Mutating a minibinder against an Mth938-like protein

An arginine stood out from a helix at the centre of this site, with side chains from two binder helices gathered around it. It belonged to the target, an Mth938-like domain-containing protein from Thiotrichaceae. All structures and changes in binding described here were predicted by computation, and none was measured.

Target sequence: MKFSEEPTGKYFHLQSYGDGWIQVNQRRIERGFIISADTLSENWEPQLYADLKPEHLTEVFALHTELILIGTGKNQQLPAKDIHKTLIQNQIGFEFMTTDAACRTYNVLLSESRNVAAILFPE

Starting minibinder, 80 residues: NKFKKLIRFAFRLFRKLIEEAEKHGGFSFTSEELIEDLYRLFKDVFRRDPGLDDKELKRQFDLLKDELKDFFDRYKKKNQ

A model of the two together, with the target as the first chain:
Amino acid sequence: MKFSEEPTGKYFHLQSYGDGWIQVNQRRIERGFIISADTLSENWEPQLYADLKPEHLTEVFALHTELILIGTGKNQQLPAKDIHKTLIQNQIGFEFMTTDAACRTYNVLLSESRNVAAILFPE
Amino acid sequence: NKFKKLIRFAFRLFRKLIEEAEKHGGFSFTSEELIEDLYRLFKDVFRRDPGLDDKELKRQFDLLKDELKDFFDRYKKKNQ
Repeated sequence: MKFSEEPTGKYFHLQSYGDGWIQVNQRRIERGFIISADTLSENWEPQLYADLKPEHLTEVFALHTELILIGTGKNQQLPAKDIHKTLIQNQIGFEFMTTDAACRTYNVLLSESRNVAAILFPE
Repeated sequence: NKFKKLIRFAFRLFRKLIEEAEKHGGFSFTSEELIEDLYRLFKDVFRRDPGLDDKELKRQFDLLKDELKDFFDRYKKKNQ
């Protein structure tokens, strides 16, 4: 079965997600990545949540969204102090949650045409 | 009025959260998890509303929790 008529304009949403992977369009991603309606950054340096550093946040800040969702994997993990400080200084709303919750929330907000970005770690 | 619009928006988002969760895992999640997800997003989405402070938003959302749980239970029963 194929969808012979996708909306024009390539909007990125999360088509499916499971243990250790997230499907975006025709790509299965098994590492950390950034997504918004018009951006997919899968060459982003951090592969796992533990690899995340403050300098990695510059790319998501540049998307200028109203909210940043951070999916930390199977279990919700608190941000390191330097990550939390950097997020607060950027003055954009952010929420930490499990990756499954982040995927659900991202898709719902996208369907409501909200200006949201997500940092997702499929682990 | 503003609170009626907030309530309709809250239930629309909550229904979408339930549907998304069902699509990807059946009923392995709880209403409490989705209600907490909804509150976080609701707070962040409406943080900039000049006519609604944080205390009033929380109070209004707390009044909705039982109705949200009832909605979730009815949704699950109908979709089993």

The arginine was Arg104, and the target helix carrying it ran on to Glu112. The binder's first helix lay along this stretch, with the following loop reaching the target's strand at Tyr17. Its second helix ran past target Thr105 and Leu109 towards Leu67 and Glu95. Each round began from the best design so far, the baseline.

1. The predicted consequence of E20M for complex formation was a large loss. Binder Glu20, on the first helix, had hydrogen-bonded to target Tyr17 and Asn107 while resting against Arg104. With methionine there, the binder could not be placed on the target with confidence. The lost hydrogen bonds and the awkward fit of a long, flexible side chain were both possible causes, so this did not establish a need for glutamate.

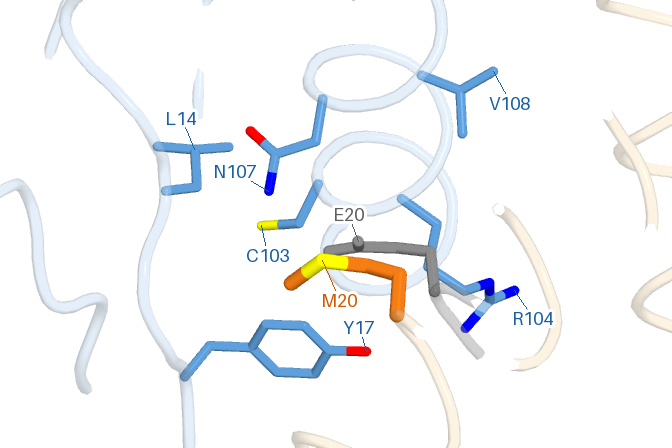
E20M, with the old side chain in gray, the new one in orange and target residues, including Tyr17, Arg104 and Asn107, in blue. Each close-up shows one of several predicted models, with close polar atoms joined by dashes; some don't hold up in repeat predictions, and the text doesn't count them.

2. Were the binder to take on K16E, the prediction was for a severe loss of binding. Lys16 of the first helix had lain across target Val108, hydrogen-bonded to Ser111 and formed a salt bridge with Glu112. The mutant had no reliable binding mode. A likely reason was that the charge reversal set one carboxylate against another and also removed a hydrogen-bond donor.

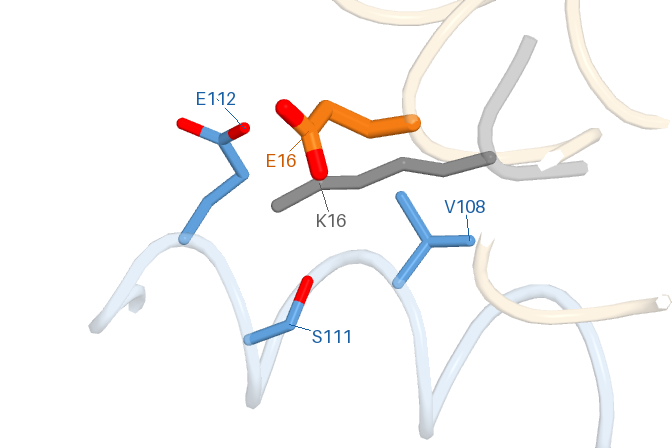
K16E beside target Val108, Ser111 and Glu112.

3. With D44E in place, the binder roughly matched the baseline in predicted binding, and the mutation was not kept. Asp44, on the second helix, had touched target Leu67 and sat close to the like charge of Glu95. The longer glutamate also reached Phe94 and Glu95, but it left the two negative charges side by side, which may have cancelled any benefit from the added packing.

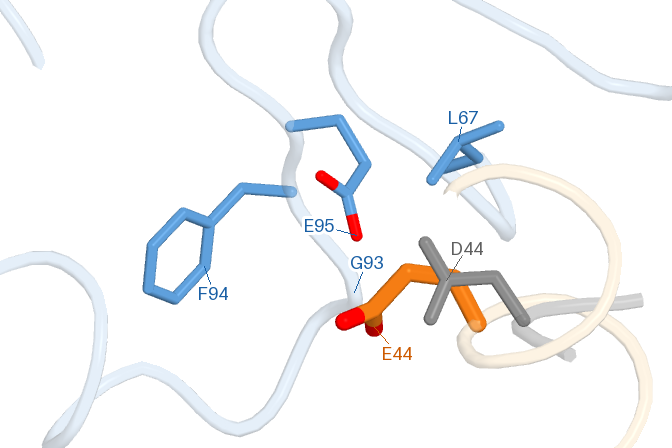
D44E with target Leu67, Phe94 and Glu95.

4. Against the target, the D37K form was predicted to perform far worse than the baseline. Asp37 had been the second helix's salt-bridge partner for target Arg104, and no convincing complex emerged once it became lysine. Presumably an attraction at the centre of the site had turned into a repulsion.

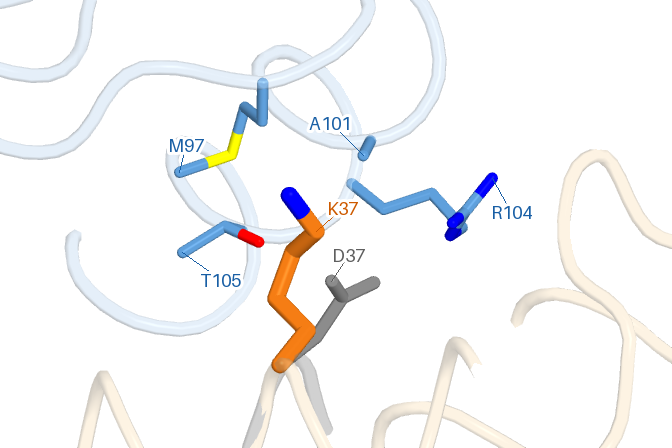
D37K, laid onto the earlier design's pose, with target Met97, Ala101, Arg104 and Thr105.

5. Under D37W, the modelled interface became much weaker. The salt bridge to target Arg104 was again removed, and the binder's position was again uncertain. Tryptophan can stack against an arginine and brings no positive charge, so repulsion could not account for both results at this position. The missing carboxylate, perhaps together with the added bulk, was the simpler explanation.

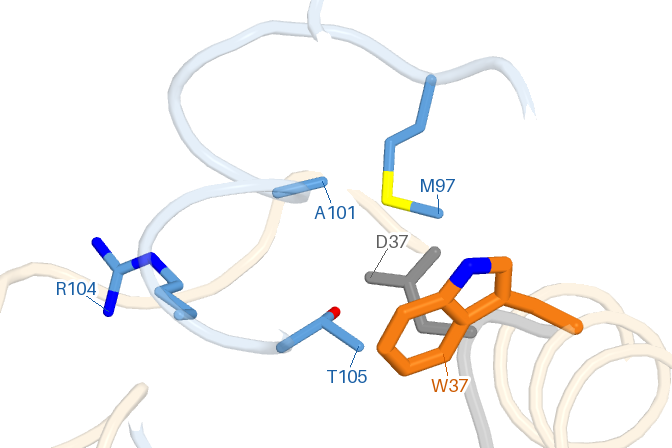
D37W near target Met97, Ala101, Arg104 and Thr105.

6. L13T and D37Q were evaluated together, and this binder was predicted to bind far more weakly than the baseline. Leu13 of the first helix had leaned on target Glu112, and Asp37 had paired with Arg104. The double mutant gave no dependable structure of the complex. Neutral glutamine cannot form a salt bridge, while threonine is smaller than leucine and less at home in a helix, so either mutation could have been responsible.

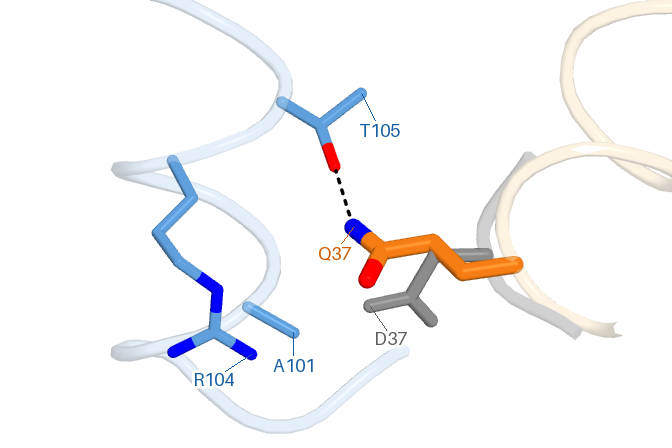
D37Q with target Ala101, Arg104 and Thr105.

7. For L17E with D44R, the computed effect on complex formation was a heavy loss. Binder Leu17 had sat against target Arg104 and Val108, and Asp44 against Leu67, but the new side chains could not be located with any assurance. Burying a charge beside Val108 seemed the likelier problem, since an arginine near target Glu95 looked reasonable in charge terms. The two effects were not separated, however.

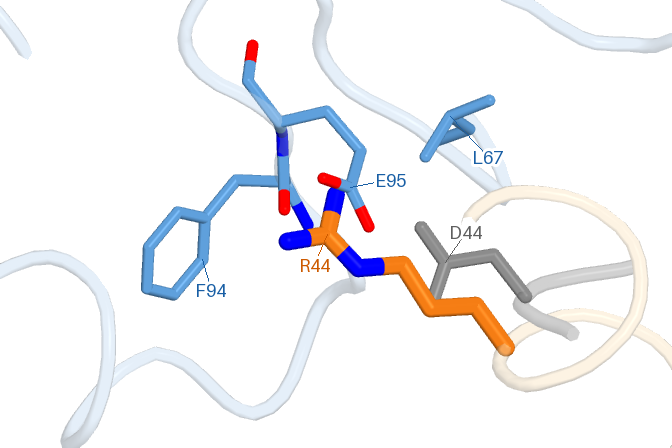
D44R, superposed on the earlier design's pose, with target Leu67, Phe94 and Glu95.

8. When the binder took on D44F, the result was an improvement in predicted binding. Aspartate had offered a contact with target Leu67 at the price of an acid near Glu95. Phenylalanine kept that contact, extended the packing to Glu66 and Leu109, and carried no charge. The patch formed by the two target leucines appeared to prefer a nonpolar partner. This design became the baseline.

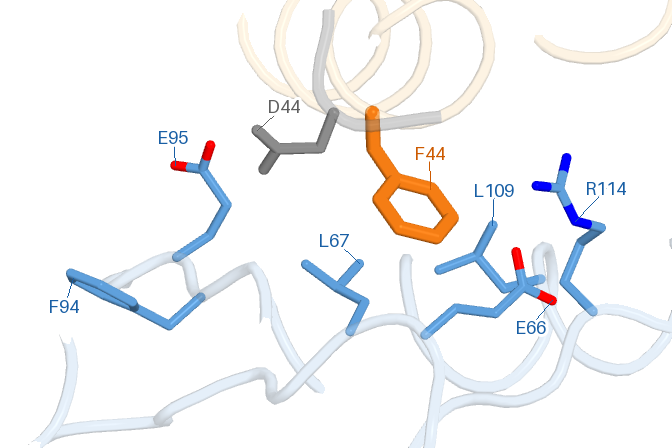
D44F among target Glu66, Leu67, Glu95 and Leu109.

9. With E20K and D37I in place, the binder fell far short of the new baseline in the prediction. Glu20 had held target Tyr17 and Asn107, Asp37 had held Arg104, and without them no trustworthy docking was found. The pair removed two acids from around the arginine and added a positive charge. The loss fitted the earlier results at position 37, although it could not be assigned to that mutation alone.

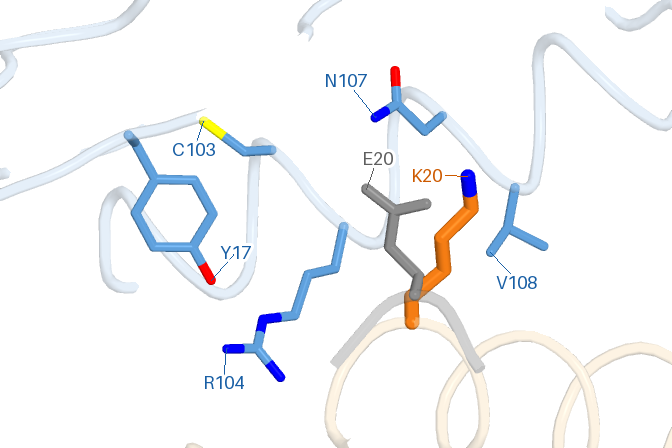
E20K with target Tyr17, Arg104 and Asn107.

10. The form carrying E20V and V45I was predicted to perform better against the target than the baseline, and both mutations were carried forward. Val20 gave up the glutamate's hydrogen bonds but still rested on target Arg104 and Asn107. On the second helix, Val45 had only grazed target Arg114, and Ile45 brushed Leu109 as well. Elsewhere, binder His24 gained hydrogen bonds to target Asn107 and the Leu14 backbone, and binder Leu41 reached Val108, suggesting that the binder had settled a little differently. Neither mutation could be given sole credit, but the hydrogen bonds of Glu20 were dispensable in this setting. Compact valine may have fitted where methionine had not.

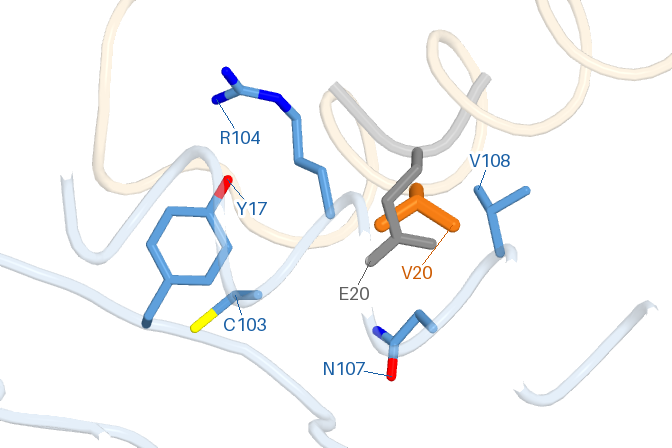
E20V beside target Tyr17, Cys103, Arg104 and Asn107.

11. Under A21L, the predicted interface weakened sharply. Ala21, late in the first helix, had made only a glancing contact with target Arg104. Leucine packed against that arginine, but binder His24 lost its hydrogen bonds to Asn107 and the Leu14 backbone. The larger side chain probably acted as a wedge, gaining a local contact while displacing the neighbouring loop.

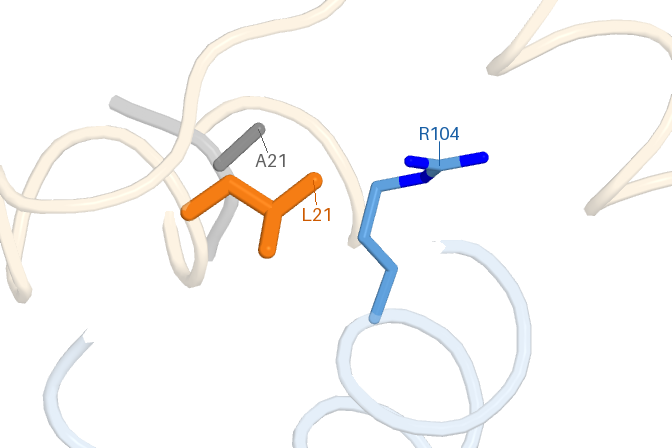
A21L and target Arg104, with the old binder laid onto the new pose.

12. F44V was evaluated next, and this binder was expected to bind about as strongly as the baseline. Valine retained only target Leu67 from the phenylalanine's partners, giving up Glu66 and Leu109, while binder Ile45 now packed against Leu109. That may have compensated, or the main benefit at position 44 may have come from exchanging an acid for a nonpolar group. An aromatic ring did not seem essential, but Phe44 stayed.

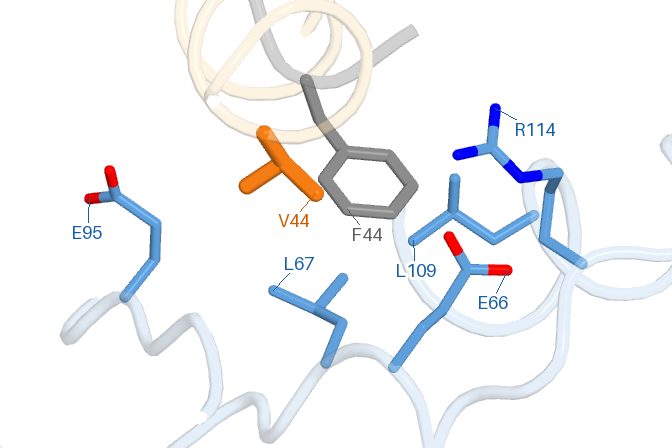
F44V with target Glu66, Leu67 and Leu109.

13. The consequence of L41Q for the complex was a large predicted loss. Leu41, on the second helix, had nestled among target Thr105, Val108 and Leu109. Glutamine touched the same residues, and binder Ile45 even gained packing on Leu109, so the contacts alone did not explain the result. The likely cost lay in taking a polar amide out of water and burying it against a mostly hydrophobic surface.

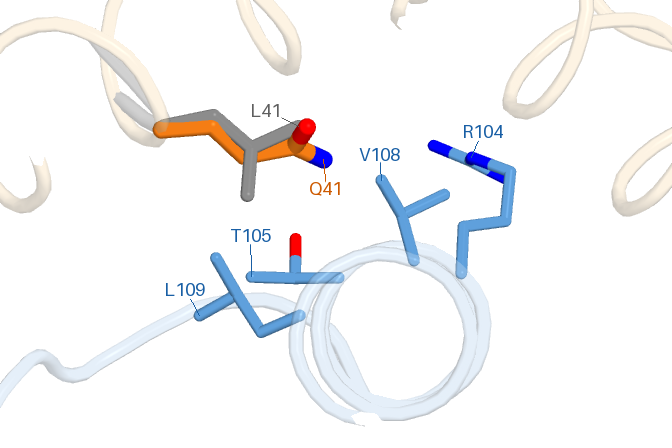
L41Q among target Thr105, Val108 and Leu109.

14. Giving the binder I45M produced essentially no change in predicted binding. Like isoleucine, methionine only skimmed target Leu109 and Arg114. The position seemed too peripheral for an exchange between these hydrophobic side chains to matter, and Ile45 was retained.

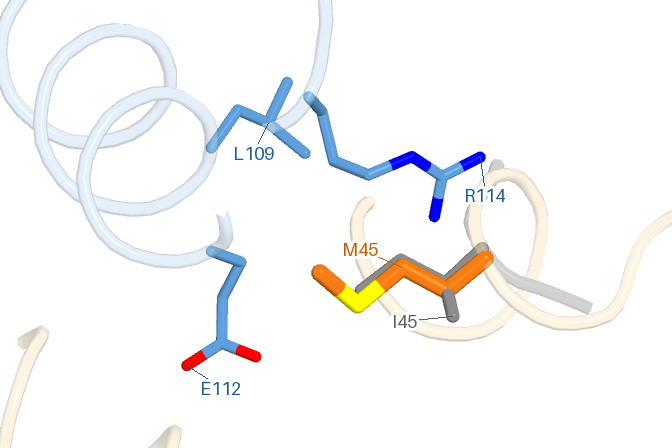
I45M near target Leu109, Glu112 and Arg114.

15. With L41K in place, the modelled binder underperformed the baseline by a wide margin. Where leucine had covered target Thr105, Val108 and Leu109, lysine left the binder without a well-defined position. A charge is usually harder to bury than an amide, and this one would also have been near target Arg104. Together with the glutamine result, this argued for a hydrophobic residue at position 41.

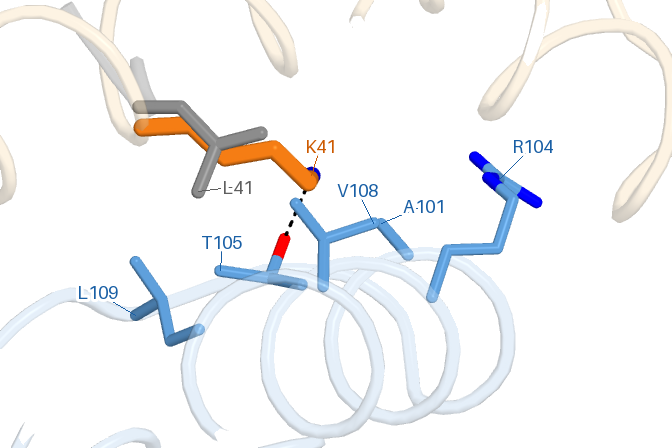
L41K with target Arg104, Thr105, Val108 and Leu109.

16. Against the target, the H24K form was predicted to do better than the baseline, and it took over that role. His24, in the loop after the first helix, had contacted target Ser16, Tyr17 and Cys103, with hydrogen bonds to Tyr17, Asn107 and the Leu14 backbone. Lysine surrendered those hydrogen bonds, lay against Tyr17 and Asp100, and formed salt bridges with Asp19 and Asp100. Binder Lys23 also came into contact with target Gln15. A long, positively charged side chain apparently suited this acidic corner better than a shorter, mostly neutral histidine.

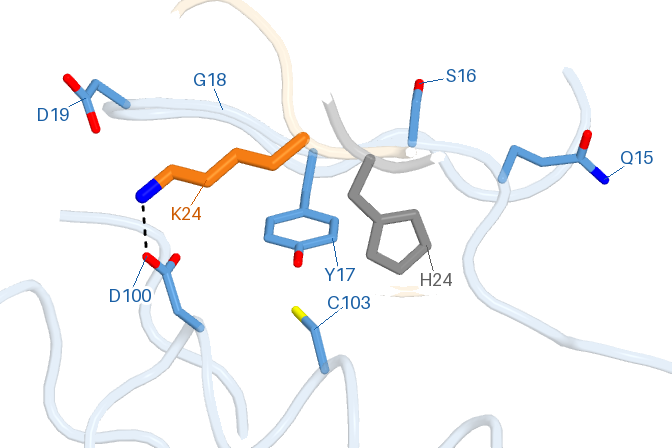
H24K with target Gln15, Tyr17, Asp19 and Asp100.

17. Under R48K, the computed interface became neither appreciably stronger nor weaker. Arg48 sat in a loop beyond the binder's second helix and made no persistent contact with the target, nor did the lysine. Little would be expected from conserving a charge away from the interface, and the baseline stood.

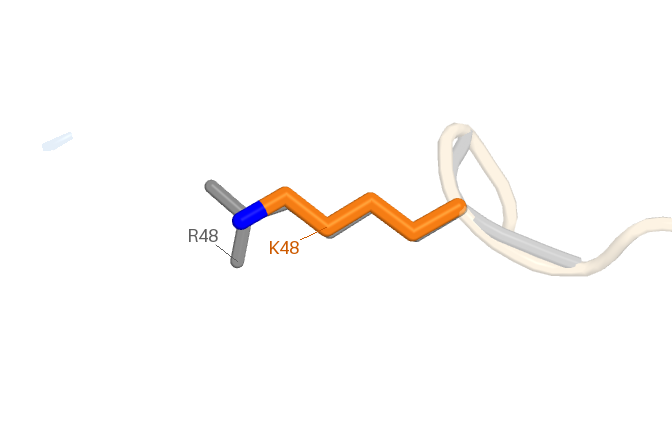
R48K, with no target residue close enough to be drawn.

18. A21K and L34E were evaluated as a pair, and predicted binding was far weaker than for the baseline. Binder Ala21 had lightly touched target Tyr17 and Arg104, while Leu34 on the second helix had packed against that same arginine. No credible arrangement of the complex was obtained. Lysine brought bulk and positive charge to a position where leucine had already fared badly, and glutamate removed a nonpolar contact. Either or both could have disturbed the fit around Arg104.

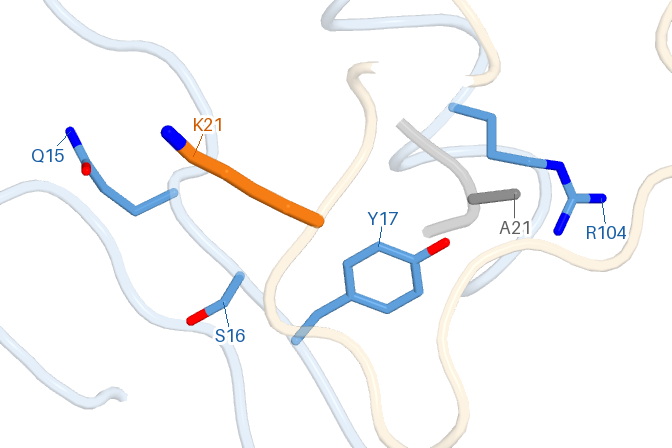
A21K, laid onto the earlier design's pose, with target Gln15, Ser16, Tyr17 and Arg104.

The best design overall was the one from round 16, carrying E20V, H24K, D44F and V45I. It was predicted to bind far better than the starting design, and its interface was modelled with confidence.

Final sequence: NKFKKLIRFAFRLFRKLIEVAEKKGGFSFTSEELIEDLYRLFKFIFRRDPGLDDKELKRQFDLLKDELKDFFDRYKKKNQ

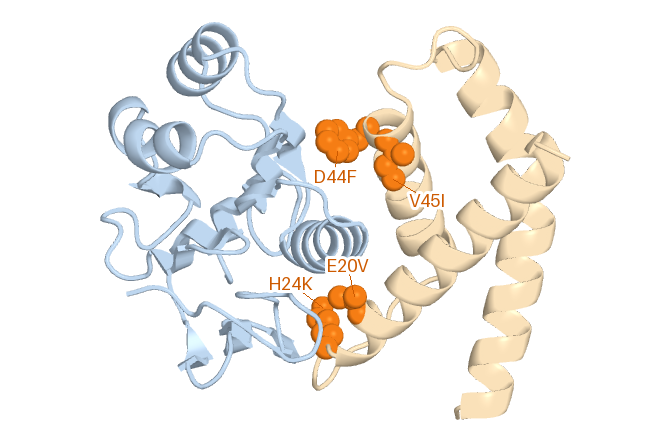
The whole final complex, with the target in pale blue, the binder in pale orange and the side chains that differ from the start as orange spheres.

What the predictions favored was a nonpolar strip along the target helix, bordered by matched charges. Target Arg104 was best served by the carboxylate of binder Asp37, with Leu17, Val20 and Leu34 packed around it. Every variant lacking Asp37 fared far worse. Binder Leu41 supplied the hydrophobic cover for target Thr105, Val108 and Leu109, and binder Lys16, alongside Arg12, supplied the positive charge for Glu112. The case for the binder's leucines at 13, 17 and 34 was less direct, because each was changed only together with another residue.

The predicted gains came at the two ends of this core. At one end, binder position 44 did better with a nonpolar side chain against target Leu67, and phenylalanine and valine served about equally. At the other, the predictions favored a lysine at 24 to reach target Asp19 and Asp100, a small residue at 21, and valine at 20, at least in company with Ile45. Conservative exchanges at 45 and 48 made little difference. The changes to avoid, on these predictions, were losing the acid at 37, reversing the charge at 16, burying a polar or charged group at 41, adding bulk at 21, putting methionine at 20, and leaving an acid at 44 beside target Glu95.